Researcher: The site on the bacterial protein YaeQ is mostly strand surface, with aromatic side chains among polar and acidic ones. How does a nanobody cover those rings while accommodating the charges nearby?

The target sequence is: MAQKATIYKAHINVADMDRHVYLDVPHTVACHPSETHRRLMLRLLAWALNADENLTFTKGMSSTDEPDLWTKSLSDEIELWIDLGLPDEKRIRKASNRAKKVIIFAYGNNAATAWWQQNKSKITQSDNISVIYIDDETLSQLESILARTMQIQLTIESEQAWLTSGETSITITPEWWHR

The starting nanobody is: QVQLVESGGGLVQAGGSLRLSCAASGRTFSTLLYGWFRQAQGKEREFVATIKVESGKTYYTNSVKGRFTISRDDATNTVYLQMNSLKPEDTAIYYCAALSFTILSDSNKKRAKMYWGQGTQVTVSS

Predicted structure:
């Protein structure tokens, strides 16, 4: 029998005092058997850091034509394309051509560093690609809050982010490799 | 650790005005921001207005700009929402909210939490 995705519920309150975005949104997300808990939590973080009423999770890992998250205009143009991980050159070019803005959430320690060295000249030639790195310690702390039902507060002020769930508090200082 | 009690809701005709109050008590000294949210029946809770405690700067959702004013009385820790030119689509339960930092007993941890009031009903008849 095919393995089933595990369903998680995350109620995320975002208070982004830099962008003046205040959202209180329940999410239902599926974690497919091929997706690590680490990647699932990074999807939620990426959503919260870029929170917008039109930002949605996509089919993700099961589609070569979609990002992990996107914002679309009313005319179906892709305004924001968010990829998680280390996309290859072909995917980076596709994203840059199809969306007005691309953000790559790179992770994976040494693999991410190698990927950046291989791709940074092409990425920096584009006007519309940003790269943020999330380190393994931050991802491990995010994994520690994973539960079938989560209550998450993300607060952003002066480019610092605080993620709180229950008794756990995680401070996130975004590490931009390219902005 | 922060308690919020809203008052001032009620029934009002379209074009009318209403003033909501939110009394904040408890450990309010580390509150960063107060806000008003609203939830219409069958919808998600939505942002209406915020006020930063330190700066006094305000921000509003587009649908209420120019009609609603958030303010705070420092002496009484009371947050207000003055609602003018009310429309039927403003009908909702209005919630006061406070975003507060706390320092956990572990000296290097900082926790932000949103505290909510019980809500007050605002009904705008056409």
């Amino acid at each position: 029998m095919a393995q089933k995705a595990t369903i998680y519920k995350a109620h995320i309150n975002v208070a982004d005092m830099d962008r003046h975005v205040y959202l209180d949104v329940p999410h239902t997300v599926a974690c497919h058997p091929s997706e690590t808990h680490r990647r699932l939590m990074l999807r939620l973080l990426a959503w919260a850091l870029n929170a917008d009423e039109n930002l949605t999770f996509t089919k993700g890992m099961s589609s070569t034509d979609e990002p992990d998250l996107w914002t679309k205009s009313l005319s179906d143009e892709i305004e924001l394309w968010i990829d998680l991980g280390l996309p290859d050159e072909k995917r980076i070019r596709k994203a840059s051509n199809r969306a007005k803005k691309v953000i790559i959430f790179a992770y994976g320690n040494n693999a991410a560093t190698a990927w950046w060295q291989q791709n940074k000249s092409k990425i920096t030639q584009s006007d519309n690609i940003s790269v943020i790195y999330i380190d393994d310690e931050t991802l491990s702390q995010l994994e520690s809050i994973l539960a079938r039902t989560m209550q998450i507060q993300l607060t952003i002020e002066s480019e610092q982010a605080w993620l709180t769930s229950g008794e756990t508090s995680i401070t996130i200082t975004p590490e931009w490799w390219h902005r | 650790q922060v308690q919020l009690v809203e008052s001032g809701g009620g029934l009002v005709q379209a074009g009318g005005s209403l003033r909501l109050s939110c009394a904040a008590s408890g450990r309010t000294f580390s509150t960063l921001l107060y806000g008003w949210f609203r939830q219409a029946q069958g919808k998600e809770r939505e942002f209406v207005a915020t006020i930063k405690v330190e700066s006094g700067k305000t921000y509003y959702t587009n649908s209420v700009k120019g009609r609603f004013t958030i303010s705070r009385d420092d002496a009484t820790n009371t947050v207000y929402l003055q609602m003018n030119s009310l429309k039927p689509e403003d009908t909702a339960i209005y919630y006061c909210a406070a975003l507060s930092f706390t320092i956990l007993s572990d000296s290097n941890k900082k926790r932000a939490k949103m505290y909510w009031g019980q809500g007050t009903q605002v009904t705008v008849s056409s």

Modeller: Numbering is sequential along each chain, with no antibody scheme. All structures and effects here come from comparing predicted complexes, and none is measured. Initially, binder L33, F37, F47 and T50 gather around target Y22, CDR2 meets target M17 and H20, and CDR3 forms backbone hydrogen bonds to target T164 and S169. Each variant is compared with the parent sequence, the best design up to that point.

Researcher: Does L32F+L99R gain or lose affinity?

Modeller: It is predicted to lose a great deal, so the parent stays. Binder L32 in CDR1 only grazes target M17 and E157, while L99 in CDR3 rests against target T155. The variant has no reliable docking arrangement. A charged arginine may fit poorly where leucine packs, but the larger ring at 32 could also be responsible.

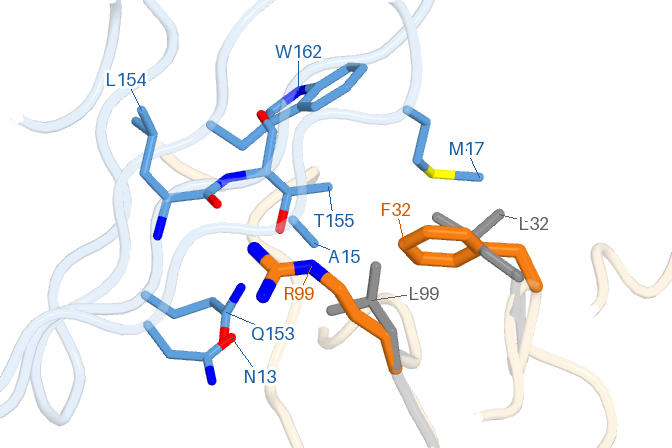
L32F+L99R is overlaid on the parent's pose near target M17 and T155, with old side chains gray, new ones orange and target residues blue. Here and below, any dashes link polar atoms that lie close in one sampled model; the description keeps to bonds found in a majority of the models.

Researcher: Would you expect S107T+R111I to help the binder engage the target?

Modeller: Yes, it should help, and it becomes the parent sequence. Both mutations are in CDR3, where neither residue at 107 makes lasting contact. Binder R111 lies against target T164 and forms a salt bridge with E167; isoleucine gives up that bridge and packs against target T164, E167 and S169. Compact packing may be worth more than the charge pair, though the two mutations are not separated.

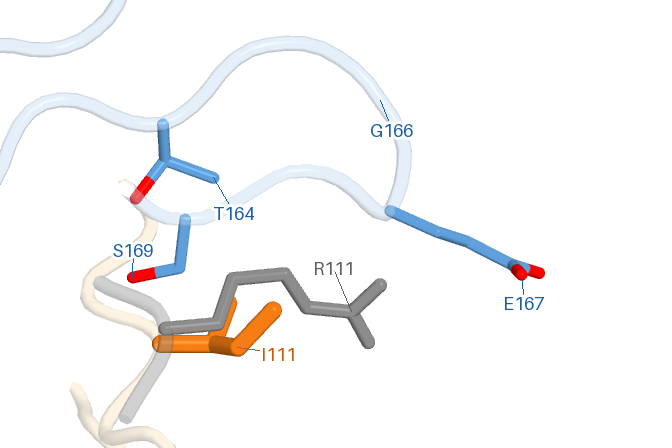
R111I is shown with target T164, E167 and S169.

Researcher: Could L99T+A112N give a tighter hold?

Modeller: No, the predicted hold is far looser, and the parent stays. Binder L99 and A112, also in CDR3, both touch target T155, and the backbone of A112 hydrogen-bonds to target T164. No dependable pose emerges for the variant. Two more polar side chains plausibly suit this packed patch poorly.

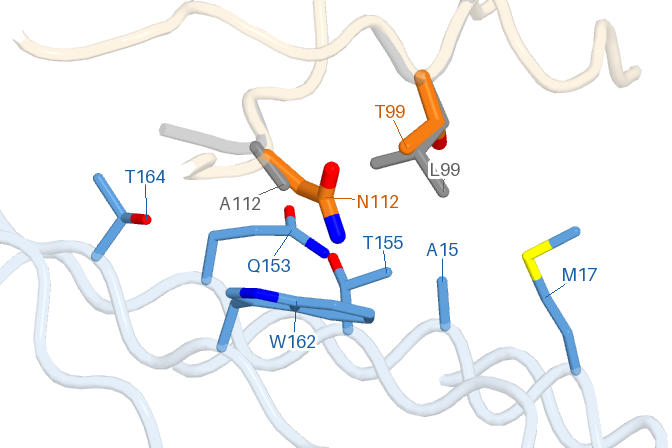
L99T+A112N is overlaid on the parent's pose near target T155, W162 and T164.

Researcher: In which direction, if any, does Y59K move binding?

Modeller: Downward: predicted binding deteriorates, so tyrosine stays. Binder Y59 in CDR2 packs against target H20 and hydrogen-bonds to it. Lysine touches target H20 and Y22 but lacks that bond. Elsewhere, binder F37 reaches target D24 and binder A112 reaches target W162, yet the added contacts bring no net benefit. A flexible, charged chain may be a poorer partner for the histidine ring.

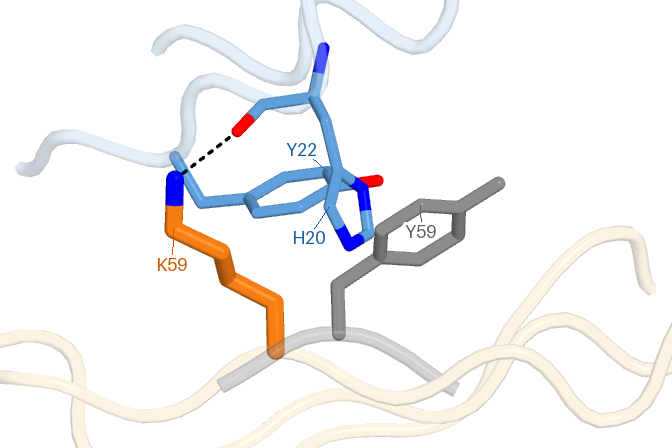
Y59K is shown with target H20 and Y22.

Researcher: Is S55D+S105P deleterious to binding?

Modeller: No, it is predicted to be advantageous and becomes the parent sequence. Neither binder position, 55 in CDR2 or 105 in CDR3, touches the target consistently before or after. The one new feature is binder E54 lying near target E157, a pairing of like charges, so the contacts do not explain the gain. Proline might steady the loop, but that is conjecture.

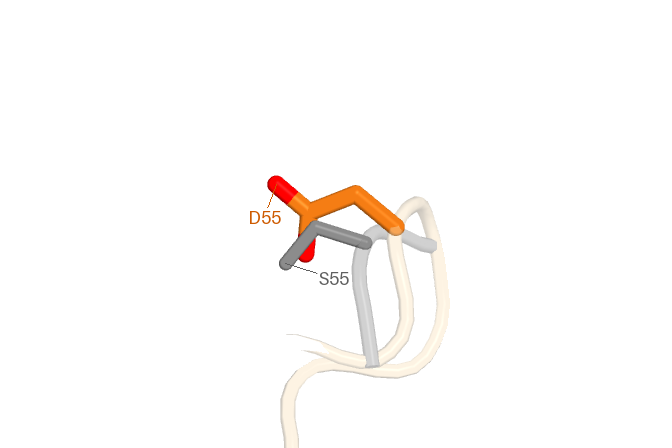
S55D is shown, with no target residue close enough to draw.

Researcher: Might L99S+A112S bind more poorly?

Modeller: Yes, much poorer binding is expected, and the parent is kept. Binder L99 packs against target T155 and the A112 backbone bonds to target T164, but with two serines the complex has no convincing arrangement. Serine can make the same backbone bond, so lost nonpolar packing is a likelier cause, although neither position can be singled out.

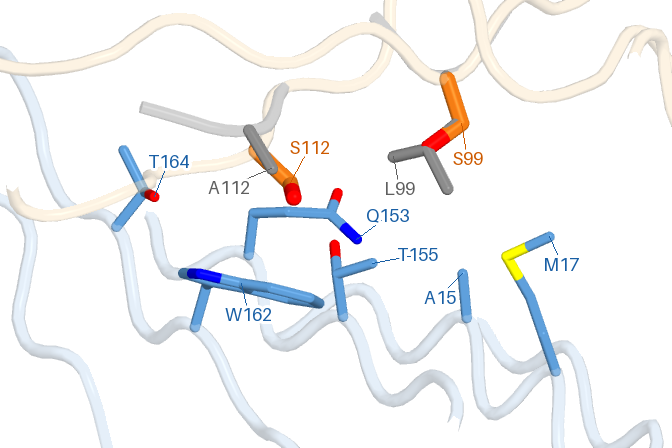
L99S+A112S is overlaid on the parent's pose near target T155, W162 and T164.

Researcher: Does Y59L gain or lose affinity?

Modeller: It loses heavily in the prediction, so Y59 remains. Leucine touches target H20 and Y22 without the hydrogen bond. Binder R45 gains packing against target D24, but binder K52 loses its salt bridge to target E157, and binder K110 loses both its contact with target W162 and its backbone bond to S169. Such distant losses suggest that the whole binder sits differently.

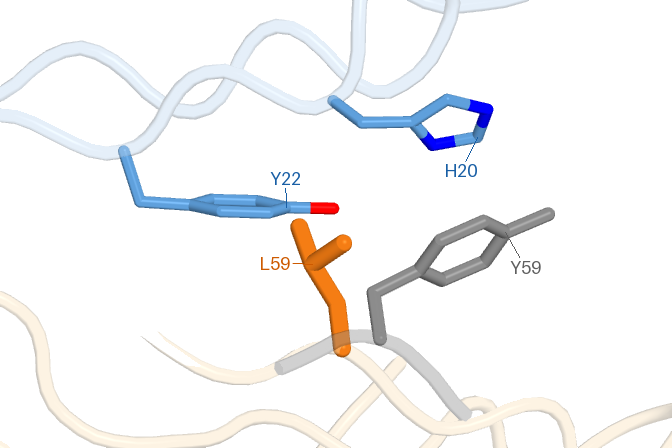
Y59L is shown with target H20 and Y22.

Researcher: Would K52I+I111N help engagement?

Modeller: No, it should hinder engagement severely, and neither mutation is kept. Binder K52 in CDR2 does two jobs, packing against target M17 and pairing its charge with E157, while binder I111 rests on target E167. The variant cannot be placed with confidence. It removes a positive charge and makes a packing residue polar, and either could matter.

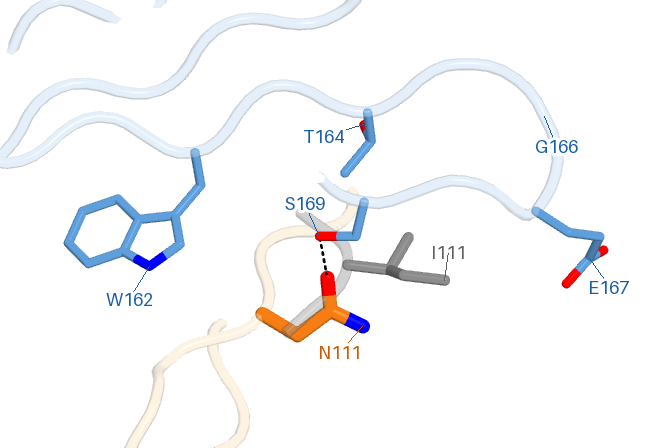
I111N is shown with target T164, E167 and S169.

Researcher: Could A112F tighten the hold?

Modeller: Yes, a tighter hold is predicted, making this the parent sequence. Phenylalanine keeps the backbone bond to target T164 and adds packing against target T155 and W162. Binder K110 loses contact with target W162, and binder E44 with target P26. As this mutation comes alone, it earns the credit, probably because a large nonpolar side chain covers the tryptophan better than a methyl group can.

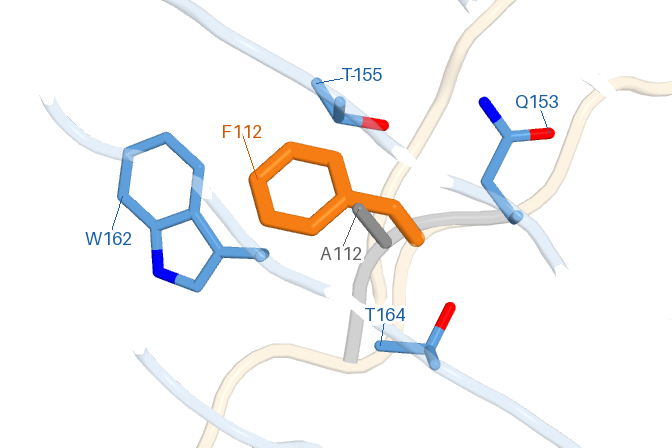
A112F is shown with target T155, W162 and T164.

Researcher: Which way, if any, does E54G shift binding?

Modeller: There is no predicted shift, so the parent stays. Binder E54 in CDR2 sits near the similarly charged target E157, and glycine has no regular contact there. Removing a repulsion sounds useful, but this one may be weak, perhaps screened by water or offset by binder K52.

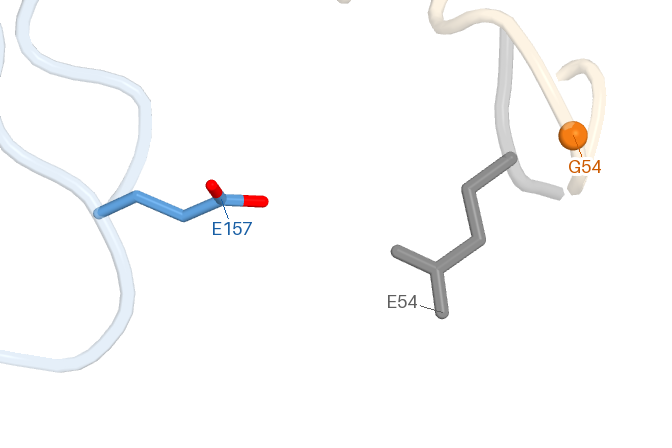
E54G is shown with target E157.

Researcher: Is Y59F deleterious?

Modeller: No, it is neutral in the prediction, and the parent is retained. Phenylalanine still packs against target H20 but has no hydroxyl for the hydrogen bond, while binder K109 gains a hydrogen bond to target Q141. The tyrosine's bond thus seems dispensable, and its absence alone is unlikely to explain the lysine and leucine results.

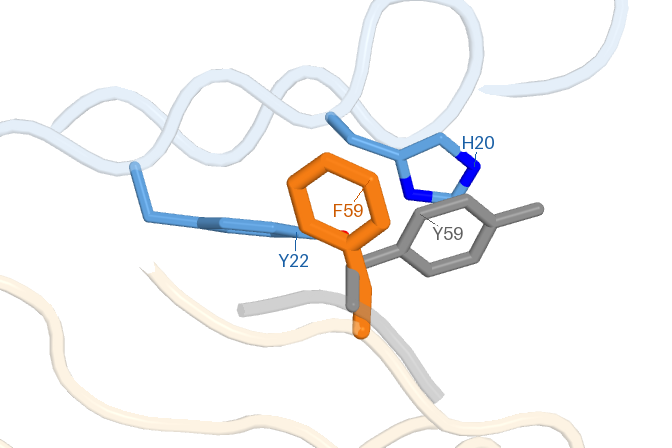
Y59F is shown with target H20 and Y22.

Researcher: Might E54S+K113R bind more poorly?

Modeller: No, binding should be similar, and the parent stays. Serine at binder 54 again removes the like-charge pairing with target E157. In CDR3, K113 only brushes target Q153, whereas arginine hydrogen-bonds to the backbone of target G166. Such a bond may merely replace one to water.

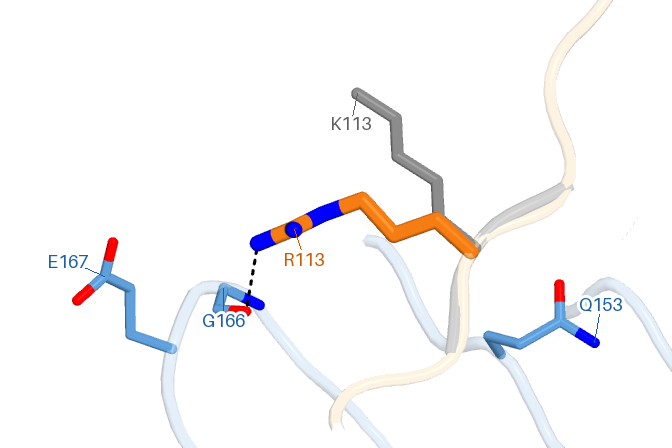
K113R is shown with target Q153, G166 and E167.

Researcher: Does L99F+I111Y gain or lose affinity?

Modeller: It loses substantially in the model and is set aside. Binder L99 now packs against target A15, and phenylalanine adds target Q153. At binder 111, isoleucine touches target E167 and S169, whereas tyrosine spreads from T164 to S169 and hydrogen-bonds to the G166 backbone. Binder K109 also bonds to target Q141, but binder K52 leaves target M17. The broader contact does not explain the loss; one or both rings may be too bulky to let the rest settle.

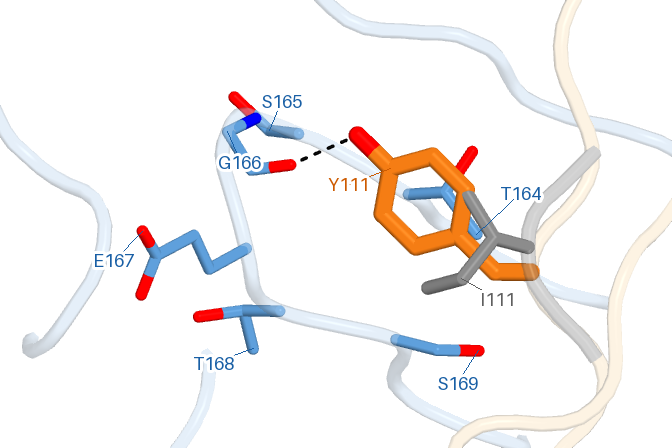
I111Y is shown with target residues T164 through S169.

Researcher: Would K52F+F112L help engagement?

Modeller: No, it is expected to hinder it greatly, so the parent holds. Leucine at binder 112 preserves the packing against target T155 and W162 and the backbone bond to T164. Phenylalanine at 52 touches target M17 and H20 but cannot form lysine's salt bridge to E157. Binder L33, L99 and E54 also draw away from target Y22, A15 and E157, respectively. The contacts cast more suspicion on K52F.

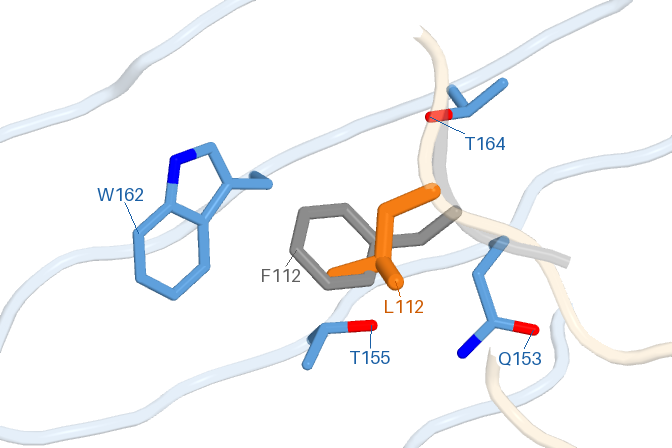
F112L is shown with target T155, W162 and T164.

Researcher: Could Y59I+I111V give a tighter hold?

Modeller: No, the modelled hold stays similar, and the parent is unchanged. Isoleucine at binder 59 packs against target H20 without a hydrogen bond, and the shorter valine at 111 only skims target T164, G166, E167 and S169. Binder E44 regains target P26, and target M17 meets binder L99 instead of K52. A ring at 59 is apparently not essential in this combination, though the contacts do not settle why isoleucine and leucine fare so differently.

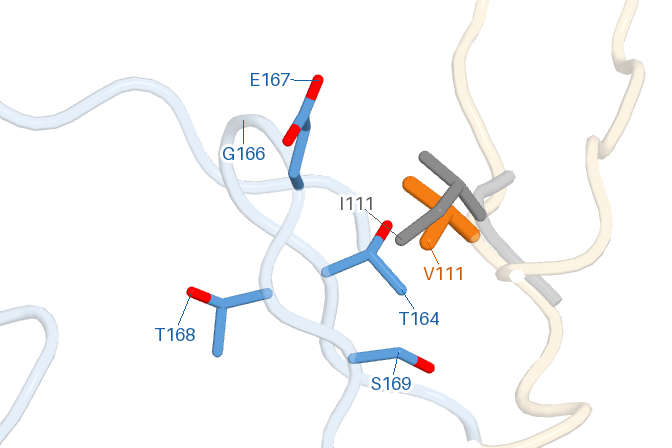
I111V is shown with target T164, G166, E167 and S169.

Researcher: In which direction, if any, does F112L alone move binding?

Modeller: No directional change is predicted, so F112 stays. Leucine keeps the same contacts with target T155, W162 and T164. Binder E44 and K113 pick up target P26 and Q153, while binder L99 leaves target A15, and binder K109 and K110 lose interactions with target S169. Nonpolar bulk seems sufficient at 112, which points to K52F as the main cause of the loss with K52F+F112L.

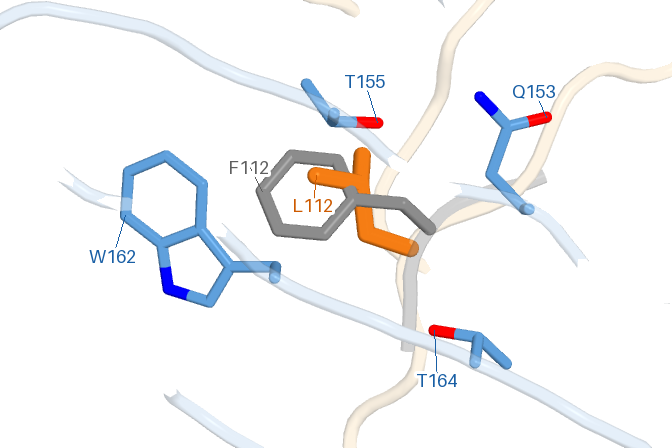
F112L is shown with target Q153, T155, W162 and T164.

Researcher: Which design is best overall?

Modeller: The one carrying S55D+S105P+S107T+R111I+A112F. It has a confidently modelled interface and is predicted to bind far better than the starting nanobody.

Its sequence is: QVQLVESGGGLVQAGGSLRLSCAASGRTFSTLLYGWFRQAQGKEREFVATIKVEDGKTYYTNSVKGRFTISRDDATNTVYLQMNSLKPEDTAIYYCAALSFTILPDTNKKIFKMYWGQGTQVTVSS

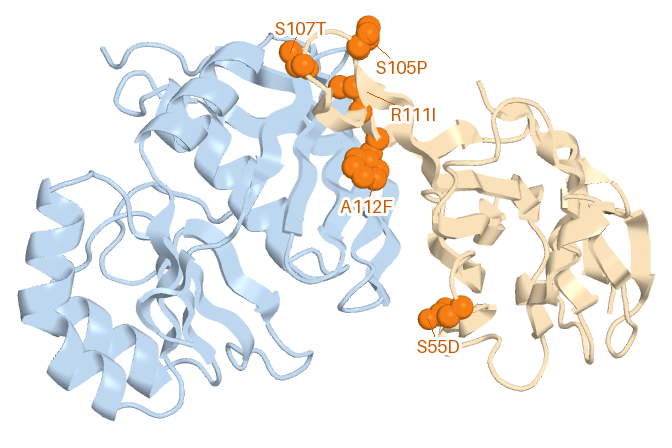
The final complex shows the target in pale blue, the binder in pale orange and the side chains that differ from the start as orange spheres.

Researcher: What does this target want from a binder?

Modeller: The predictions favor a CDR3 whose backbone bonds to target T164 and S169, with a sizeable nonpolar residue at binder 112, phenylalanine or leucine, covering target T155 and W162. They favor a compact aliphatic residue at binder 111 and leucine at 99, though those positions change only alongside others. Binder 52 appears to need lysine's combination of a chain that packs on target M17 and a charge that pairs with E157. Facing target H20, binder 59 accepts tyrosine, phenylalanine and, with I111V, isoleucine. Binder L33, F37, F47 and T50 surround target Y22 in the final model, but their alternatives are untested.

The predictions argue against lysine or leucine at binder 59, polar pairs at 99 and 112, rings at both 99 and 111, and giving up the charge at 52. Removing the acid at 54 or adding a hydrogen bond from 113 brings no predicted benefit, and more contact does not by itself mean a better fit.